A lone arginine sits among leucines on one of the helices that forms this binding site, offering a positive charge in the middle of a mostly greasy surface. The target is the GAF domain-containing protein from Pseudomonas savastanoi, and the binder is a 70-residue minibinder. Structures and binding outcomes here are all model predictions, so experiments could tell a different story.

Target sequence: MLRDTARAAVGAEGIAVVIENEGRCSYVAEDAVSPLWQGQSFLIDHCVSGWTMRHGETVAIRDVWLDPRIPQDAYAPTFVRSLVMVPIGRPVPFSALGAYWSDVRDHDPDTIKLLESLARLATIAIENARLTQARNRGAALRGCRQN

Starting binder: NEEEREEKREELKQKLSQLSALFASGGSMKTIIELLEEIEELAEEVSDPEDPDFFLEYFDAFIRFISLEQ

Predicted starting complex, target first:
């Protein structure tokens, strides 16, 4: 059996990437055993990923039904009972990485460390991608690579 | 120091290959965390705003890993 995804490495039933856009949390990517929120957006003040990005802090939730930060209507149709959300981006986070489970659990510190390490590496990779895009736009304006 | 930076770039390439192998084989979470921390430190040391293509070439698998792209 080949396991080469973030979800498999974390041991989660779902993983999602969220970006901040104009005061909303947009769920832009996911790998999950059943659908979560890909393609949807929520007000930043009404989602756990928004809290994570605004505070720059990891959130670990043992039971989503007991945490007041959870929008119950959005979570009720999903398998999710517990989650970890980590911020991406510095000095002010602009994204978050979420991992989700179908049971109530106390999250293993190593699981949290793994997610935080992935988020820091994602931050570096995104920073470098932005610099390459800016350079490529400049080169296209000066060269014959326009389309 | 350019020689020192180039040596660290080669080390980073090797560690990214090790990370990919760990994911494929289901390596322990502790081992993966240690390798990620080493990769992060090297990436910070070799990061160059004037030459970001090095990182994009070797981080493409990581971007796909976190599902930012298809």
């Amino acid at each position: 059996m080949l396991r080469d995804t973030a979800r498999a490495a974390v041991g989660a039933e779902g993983i999602a990437v969220v970006i901040e856009n104009e005061g909303r949390c947009s769920y832009v990517a996911e790998d999950a055993v059943s659908p979560l929120w890909q393609g949807q957006s929520f007000l930043i003040d009404h989602c756990v990923s928004g809290w994570t990005m605004r505070h720059g802090e990891t959130v670990a939730i043992r039971d989503v039904w007991l945490d007041p930060r959870i929008p119950q209507d959005a979570y009720a149709p999903t398998f999710v009972r517990s989650l970890v959300m980590v911020p991406i981006g510095r000095p002010v986070p602009f994204s978050a990485l979420g991992a989700y489970w179908s049971d109530v659990r106390d999250h293993d510190p190593d699981t949290i460390k793994l997610l935080e390490s992935l988020a820091r590496l994602a931050t570096i990779a995104i920073e470098n991608a932005r610099l390459t895009q800016a350079r490529n736009r400049g080169a296209a304006l000066r060269g014959c690579r326009q389309n | 120091n350019e020689e020192e930076r180039e040596e660290k770039r080669e080390e980073l390439k090797q560690k990214l290959s090790q990370l990919s192998a760990l994911f494929a084989s289901g390596g322990s979470m502790k081992t993966i965390i240690e390798l990620l921390e080493e990769i992060e430190e090297l990436a910070e040391e070799v990061s160059d705003p004037e030459d970001p293509d090095f990182f994009l070439e070797y981080f493409d698998a990581f971007i796909r890993f976190i599902s930012l792209e298809q």

The arginine is R120 of the target, and in the starting design the binder's E40 forms a salt bridge with it. Around that pair, binder helices 2 and 3 lay hydrophobic side chains along target helix residues from D110 to T132. The binder's last residues reach toward the target's strands, near V17. Each variant below is compared with the parent, meaning the best design so far.

## Trial 1: L36D and I39F

Now, when it comes to L36D with I39F, predicted binding to the target gets worse, and the parent stays. Both positions are on binder helix 2. In the parent, L36 rests against the target's S117 and L118, and I39 against its L121. The variant's modelled pose is too uncertain to read new contacts. A likely factor is D36, which puts a charge where leucine met a largely hydrophobic patch, but the two substitutions are not separated.

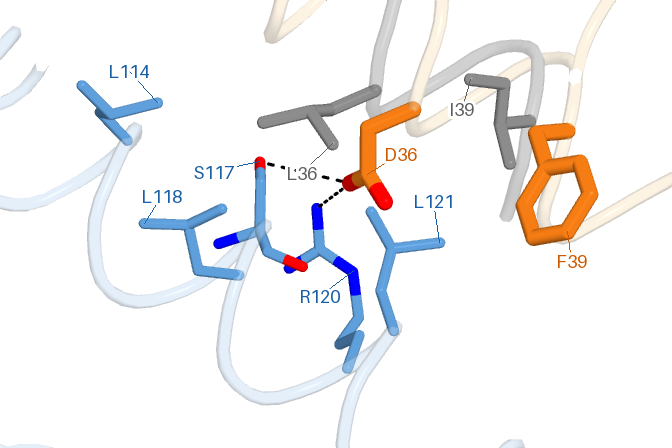
Close-up of L36D and I39F beside target residues L114, S117, L118, R120 and L121, with old side chains gray, new ones orange and the target's residues blue. Each close-up shows one of several predicted models, with close polar atoms joined by dashes; the description keeps to bonds found in a majority of the models.

## Trial 2: F62L

Variant F62L, scored against the target: no real change in predicted affinity, so the parent stays. F62 is on binder helix 3, where its ring covers the target's L118, L121 and A122. Leucine is smaller but still hydrophobic, which may be why the swap is tolerated. The variant's pose is not reliable enough to show which contacts survive.

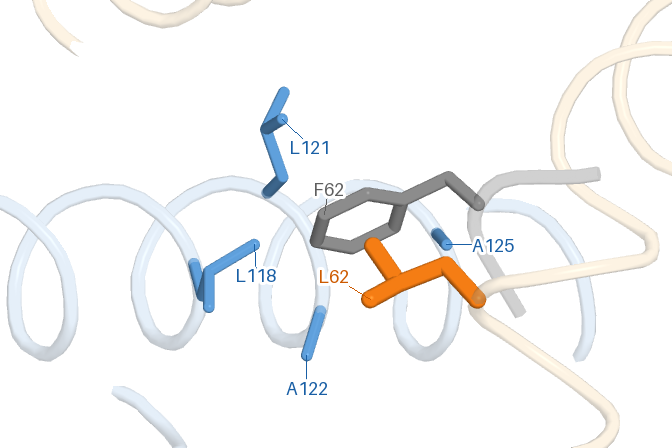
Close-up of F62L with target residues L118, L121, A122 and A125.

## Trial 3: M29K, P52S, F59A and F62L

With M29K, P52S, F59A and F62L all in place, the binder plausibly binds the target about the same, by prediction. The parent stays. On helix 2, K29 gives up M29's contact with the target's L114, but its side chain hydrogen-bonds to the backbone of V10. On helix 3, S52 keeps T132 but loses L131, A59 keeps A125 but loses L121, and L62 keeps L121 and A122 but loses L118. The salt bridge from the binder's D53 to the target's R135 also goes. Gains and losses may offset each other, though the group cannot be divided.

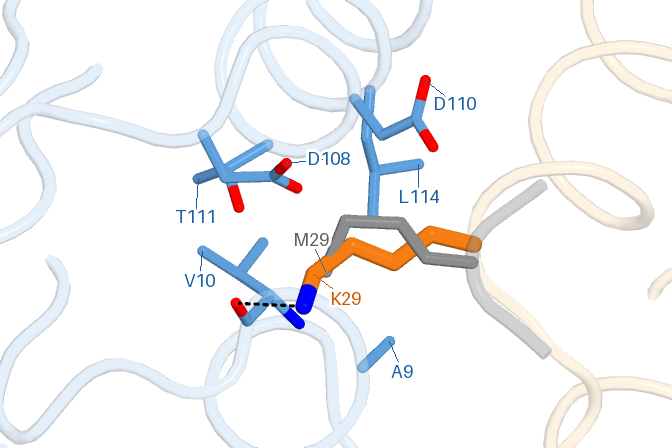
Close-up of M29K with target residues A9, V10, D108, D110, T111 and L114.

## Trial 4: R9K, S47A, P52G and F55W

Here's what R9K, S47A, P52G and F55W do together to this binder: they raise predicted affinity by a large margin, and the variant becomes the parent. K9, like R9, has no lasting contact with the target, and A47 grazes N128 just as S47 did. The visible changes are on helix 3. F55 touched only the target's N128, while W55 also covers I124 and A125. G52 gives up most of what P52 held at L131 and T132, but the binder's P49 now meets L131. The D53 salt bridge to R135 and F65's contact with T5 are both lost. Tryptophan's larger aromatic surface is a plausible contributor, but no variant isolates it.

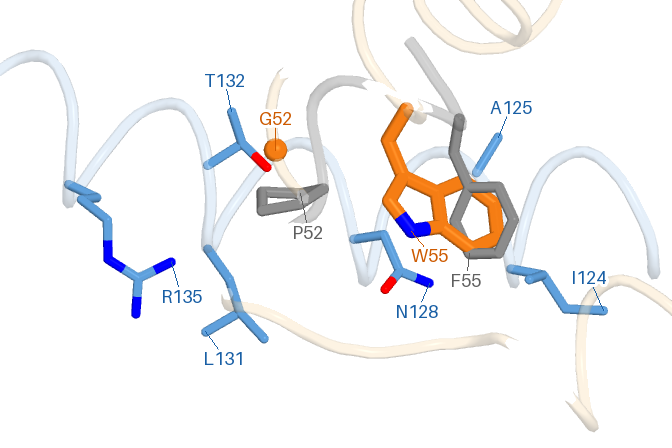
Close-up of P52G and F55W with target residues I124, A125, N128, L131, T132 and R135.

## Trial 5: S67L and L68F

Under the S67L and L68F variant, interaction with the target is predicted to be favoured, and it becomes the parent. These residues sit at the binder's C-terminal end. S67 had no lasting contact, whereas L67 lightly meets the target's A6, I15, D31 and L97. L68 leaned on I19 and V28; F68 lies against I15, V17, A29 and E30. The whole pose shifts, and I66 gains a backbone-to-backbone hydrogen bond with A6. Added hydrophobic surface probably suits this strand edge, although the shift blurs the cause.

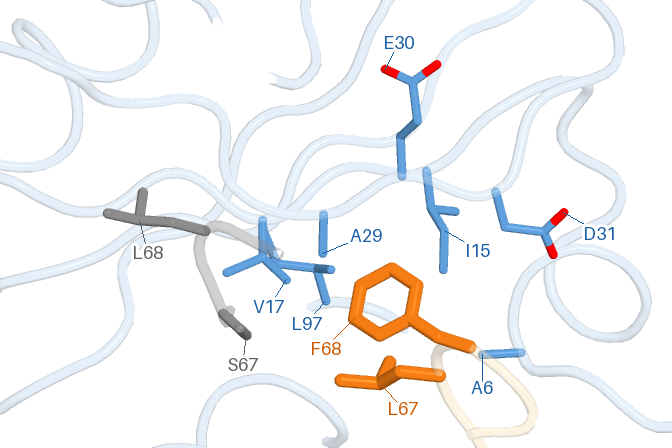
Close-up of L68F and S67L, with the old binder laid onto the new pose, near target residues A6, I15, V17, A29, E30, D31 and L97.

## Trial 6: M29L

Summary for M29L: a large setback in predicted binding, and the parent stays. On helix 2, M29 touches the target's D110, T111 and L114, while L29 keeps only D110. The binder's L56, on helix 3, also loses Q133. Leucine's shorter reach may explain the thinner contact at position 29.

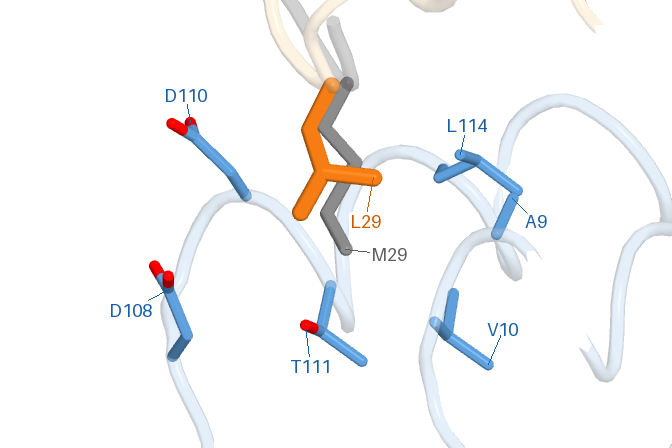
Close-up of M29L with target residues A9, V10, D108, D110, T111 and L114.

## Trial 7: A43S and E44W

Now, when it comes to A43S with E44W, predicted binding to the target gets worse. The parent stays. Both are on helix 2. S43 holds the same contact with the target's I124 that A43 had. E44 forms a salt bridge with R90 and also touches I124; W44 stays against both but cannot supply the negative charge. The binder's E50 picks up a salt bridge with R135, yet the variant still falls short. The lost charge pairing at R90 is a reasonable suspect.

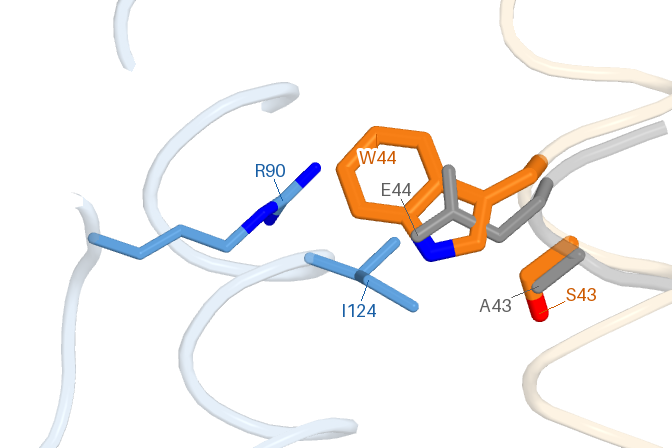
Close-up of E44W and A43S with target residues R90 and I124.

## Trial 8: M29L and I39M

Variant M29L with I39M, scored against the target: a gain in predicted affinity, and a new parent. L29 again keeps D110 and loses T111 and L114. M39, further along helix 2, holds the target's L121 as I39 did. On helix 3, W55 gains A129, F59 gains I126 and F62 regains L118, while L56 loses T132 and I63 loses L121. Since M29L alone is predicted to do far worse, its effect seems to depend on its companion. I39M is never tried alone, so its own share is unknown.

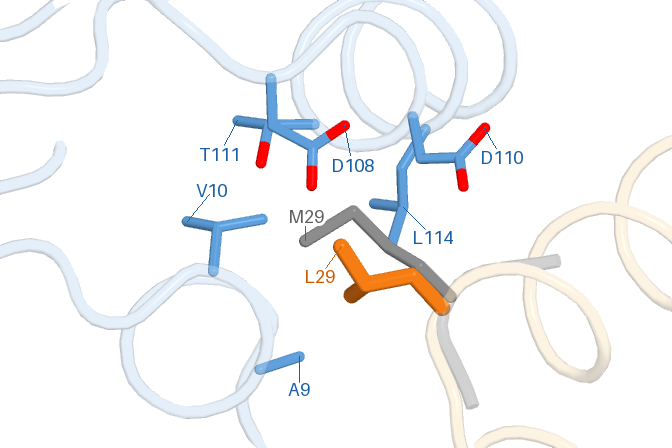
Close-up of M29L with target residues A9, V10, D108, D110, T111 and L114.

## Trial 9: F59I

With F59I in place, the binder plausibly binds the target far worse, by prediction, and the parent stays. F59 is on helix 3 against the target's A125 and I126, and I59 touches the same two residues. The losses appear elsewhere: F23 leaves A6, K30 drops its salt bridge with D110, and I32 leaves L114. Losing the aromatic ring may unsettle the packing, but the local contacts do not show how.

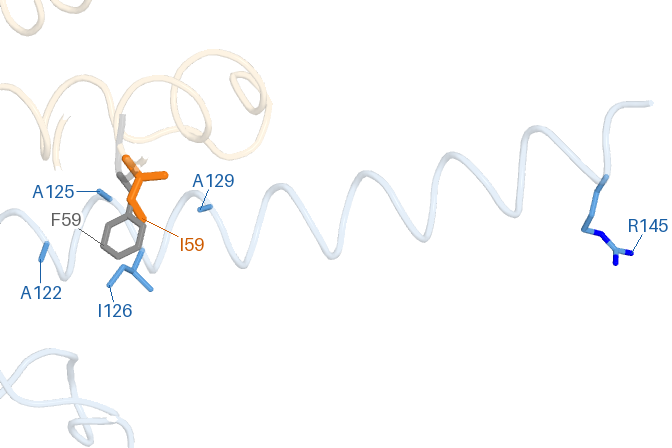
Close-up of F59I with target residues A122, A125, I126, A129 and R145.

## Trial 10: L67A

Here's what L67A does to this binder: it lowers predicted affinity by a large margin. The parent stays. L67, at the end of helix 3, meets the target's L97, while the smaller A67 meets A29 instead. Its neighbour F68 loses V17, E30 and D31. The likely reason is size, since alanine offers much less hydrophobic surface at this end of the interface.

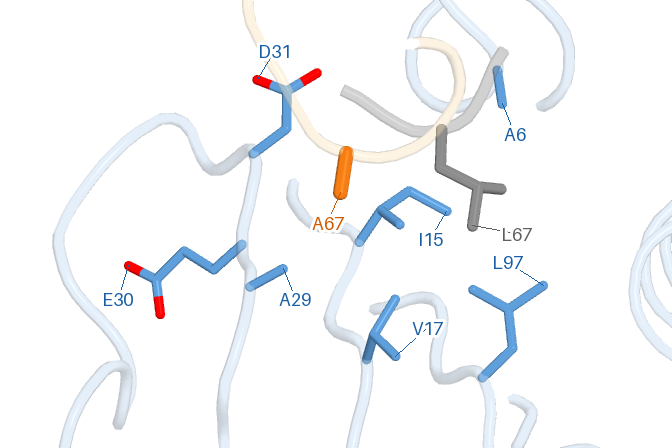
Close-up of L67A with target residues A6, I15, V17, A29, E30, D31 and L97.

## Trial 11: L36F, F59Y, F65I and E69I

Under the L36F, F59Y, F65I and E69I variant, interaction with the target is predicted to be disfavoured, and the parent stays. F36 keeps all of L36's contacts, at L114, S117 and L118. Y59 even adds A122 to A125 and I126. I65 and I69 only graze the target, at D4 and A29, although E69 had sat near the like-charged D31. Meanwhile L67 trades L97 for A29, and F68 gives up V17 and A29 for D4. The disturbed C-terminal end may matter, but the four substitutions cannot be told apart.

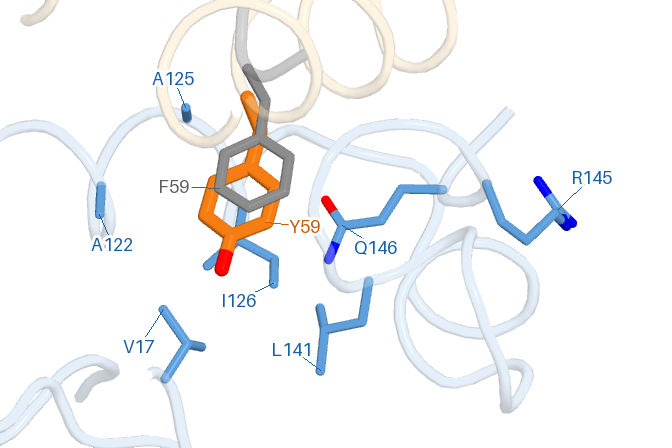
Close-up of F59Y with target residues V17, A122, A125, I126, L141, R145 and Q146.

## Trial 12: F62W

Summary for F62W: a setback in predicted binding, and the parent stays. W62 touches the same target residues as F62: L118, L121 and A122. The contacts therefore do not explain the result. Tryptophan's extra bulk may fit poorly here.

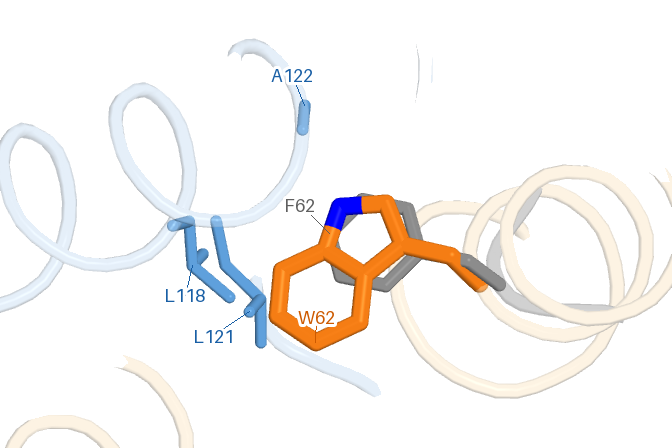
Close-up of F62W with target residues L118, L121 and A122.

## Trial 13: E37P, E50Q, L67M and F68I

Now, when it comes to E37P, E50Q, L67M and F68I together, predicted binding to the target gets far worse. The parent stays. On helix 2, E37 pairs with the target's K113, and P37 has no such charge. Position 50 has no lasting contact either way. M67 takes over the strand contacts at I15, V17, A29, E30 and D31 that F68 held, leaving I68 against R3. Losing the K113 salt bridge may contribute, but the blame cannot be assigned.

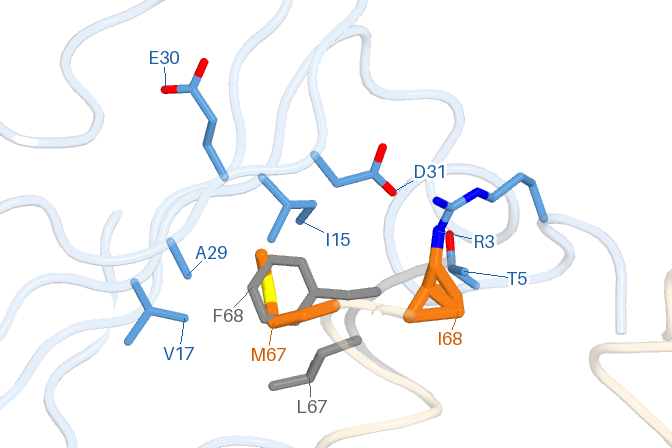
Close-up of L67M and F68I with target residues R3, T5, I15, V17, A29, E30 and D31.

## Trial 14: F23Y, I33K, G52H and F68I

Variant F23Y, I33K, G52H and F68I, scored against the target: a large loss in predicted affinity, so the parent stays. On helix 1, Y23 loses D4 but keeps T5, A6 and A9. On helix 2, K33 keeps K113 but loses D110 and L114. H52 gains A129, including a side-chain hydrogen bond to its backbone. I68 loses the strand contacts and only grazes T5. K33 also brings a positive charge up to K113, a plausible penalty among several.

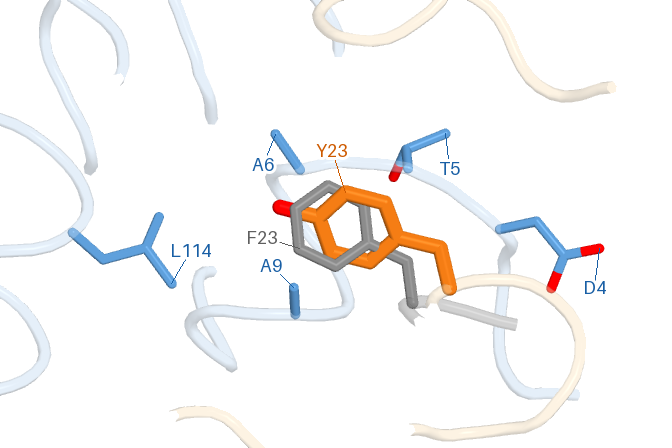
Close-up of F23Y with target residues D4, T5, A6, A9 and L114.

## Trial 15: L29I and W55Y

With L29I and W55Y in place, the binder plausibly binds the target far worse, by prediction. The parent stays. I29 keeps D110 and adds L114, so the visible losses lie elsewhere. W55 spans the target's A125, N128 and A129, while Y55 holds only N128. The hydrogen bond from D48's backbone to N128 also disappears. Tyrosine's smaller ring fits the reduced coverage, though the pair is not separated.

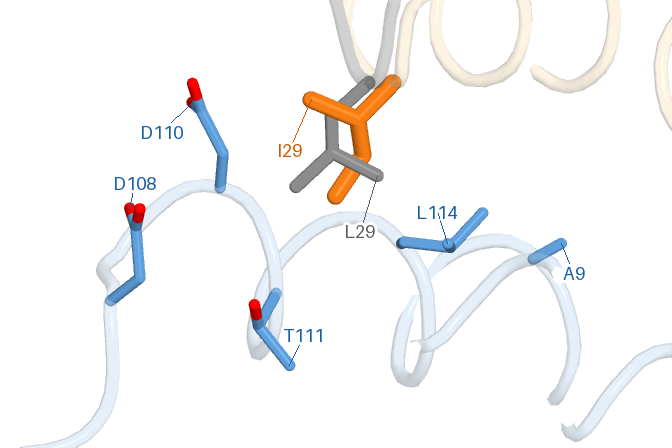
Close-up of L29I with target residues A9, D108, D110, T111 and L114.

## Trial 16: F59Q and E69Q

Here's what F59Q and E69Q do to this binder: they lower predicted affinity, and the parent stays. Q59 keeps I126 but loses A125. Q69 removes a negative charge near the target's D31 and grazes G143 and C144. L67 also leaves L97, and F68 leaves V17 and E30. A polar side chain probably suits the hydrophobic surface at position 59 poorly, but E69Q may share the blame.

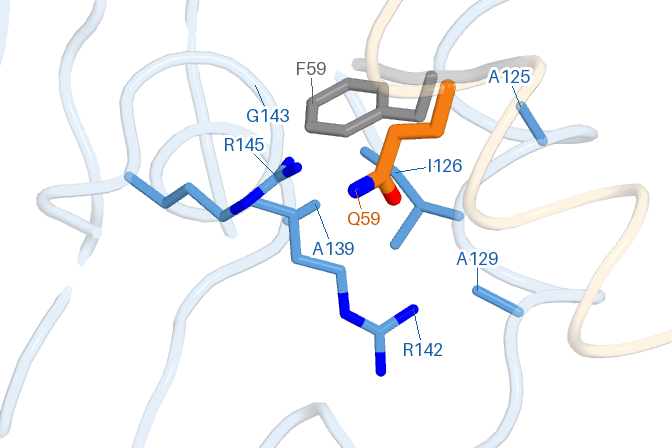
Close-up of F59Q with target residues A125, I126, A129, A139, R142, G143 and R145.

## Trial 17: F65A

Under the F65A variant, interaction with the target is predicted to be favoured, and it becomes the parent. F65, on helix 3, has no lasting contact in the previous parent; A65 lightly touches T5 and A6. Nearby, I66 gains A6, and L67 exchanges L97 for A29 and D31, while F68 loses V17 and A29. Alanine's smaller size may ease the fit here.

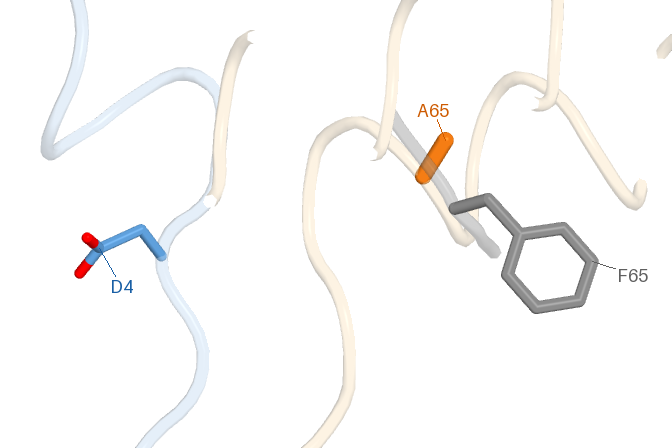
Close-up of F65A with target residue D4.

## The final design

The F65A variant is the best design overall, predicted to bind far better than the starting one. It carries R9K, M29L, I39M, S47A, P52G, F55W, F65A, S67L and L68F.

Final binder: NEEEREEKKEELKQKLSQLSALFASGGSLKTIIELLEEMEELAEEVADPEDGDFWLEYFDAFIRAILFEQ

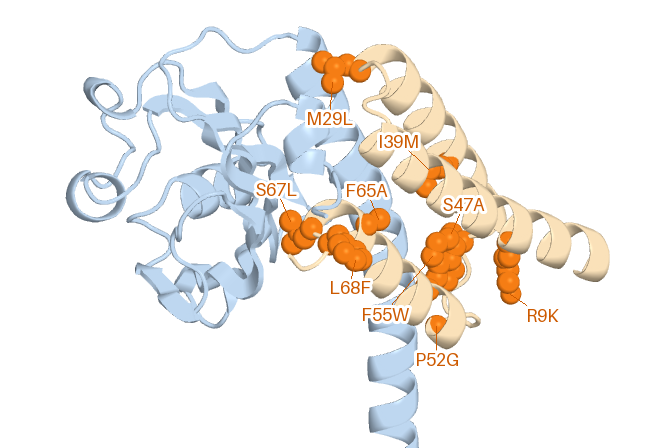
The whole final complex, with the target pale blue, the binder pale orange, and side chains that differ from the start shown as orange spheres.

## What this target wants from a binder

The predictions favor a hydrophobic core framed by charge pairs. On binder helix 2, I33, L36 and M39 line the target's L114, L118 and L121, and the variants that put a charge at 33 or 36 do worse, though always alongside other changes. Around that core, K30, E37, E40 and E44 pair with the target's D110, K113, R120 and R90. Replacing E37 or E44 accompanies weaker predicted binding, again in combinations.

On helix 3, the predictions favor large aromatics at 55 and 59, facing A125, I126 and N128. Tryptophan at 55 arrives with a large gain, and tyrosine there with a large loss, neither tested alone. At 59, isoleucine alone is clearly disfavoured, while alanine is tolerated within an early group. Position 62 accepts phenylalanine or leucine but not tryptophan, so more bulk is not always better.

At the C-terminal end, leucine at 67 is favoured over alanine, and small alanine at 65 over phenylalanine. Isoleucine at 68 appears only in groups that do much worse. Position 29 depends on context: leucine is predicted to hurt alone, yet belongs to an improved pair with I39M. The cautions are to avoid trading away charge pairs, placing polar groups on the greasy helix surface, or judging a substitution by its contact list alone.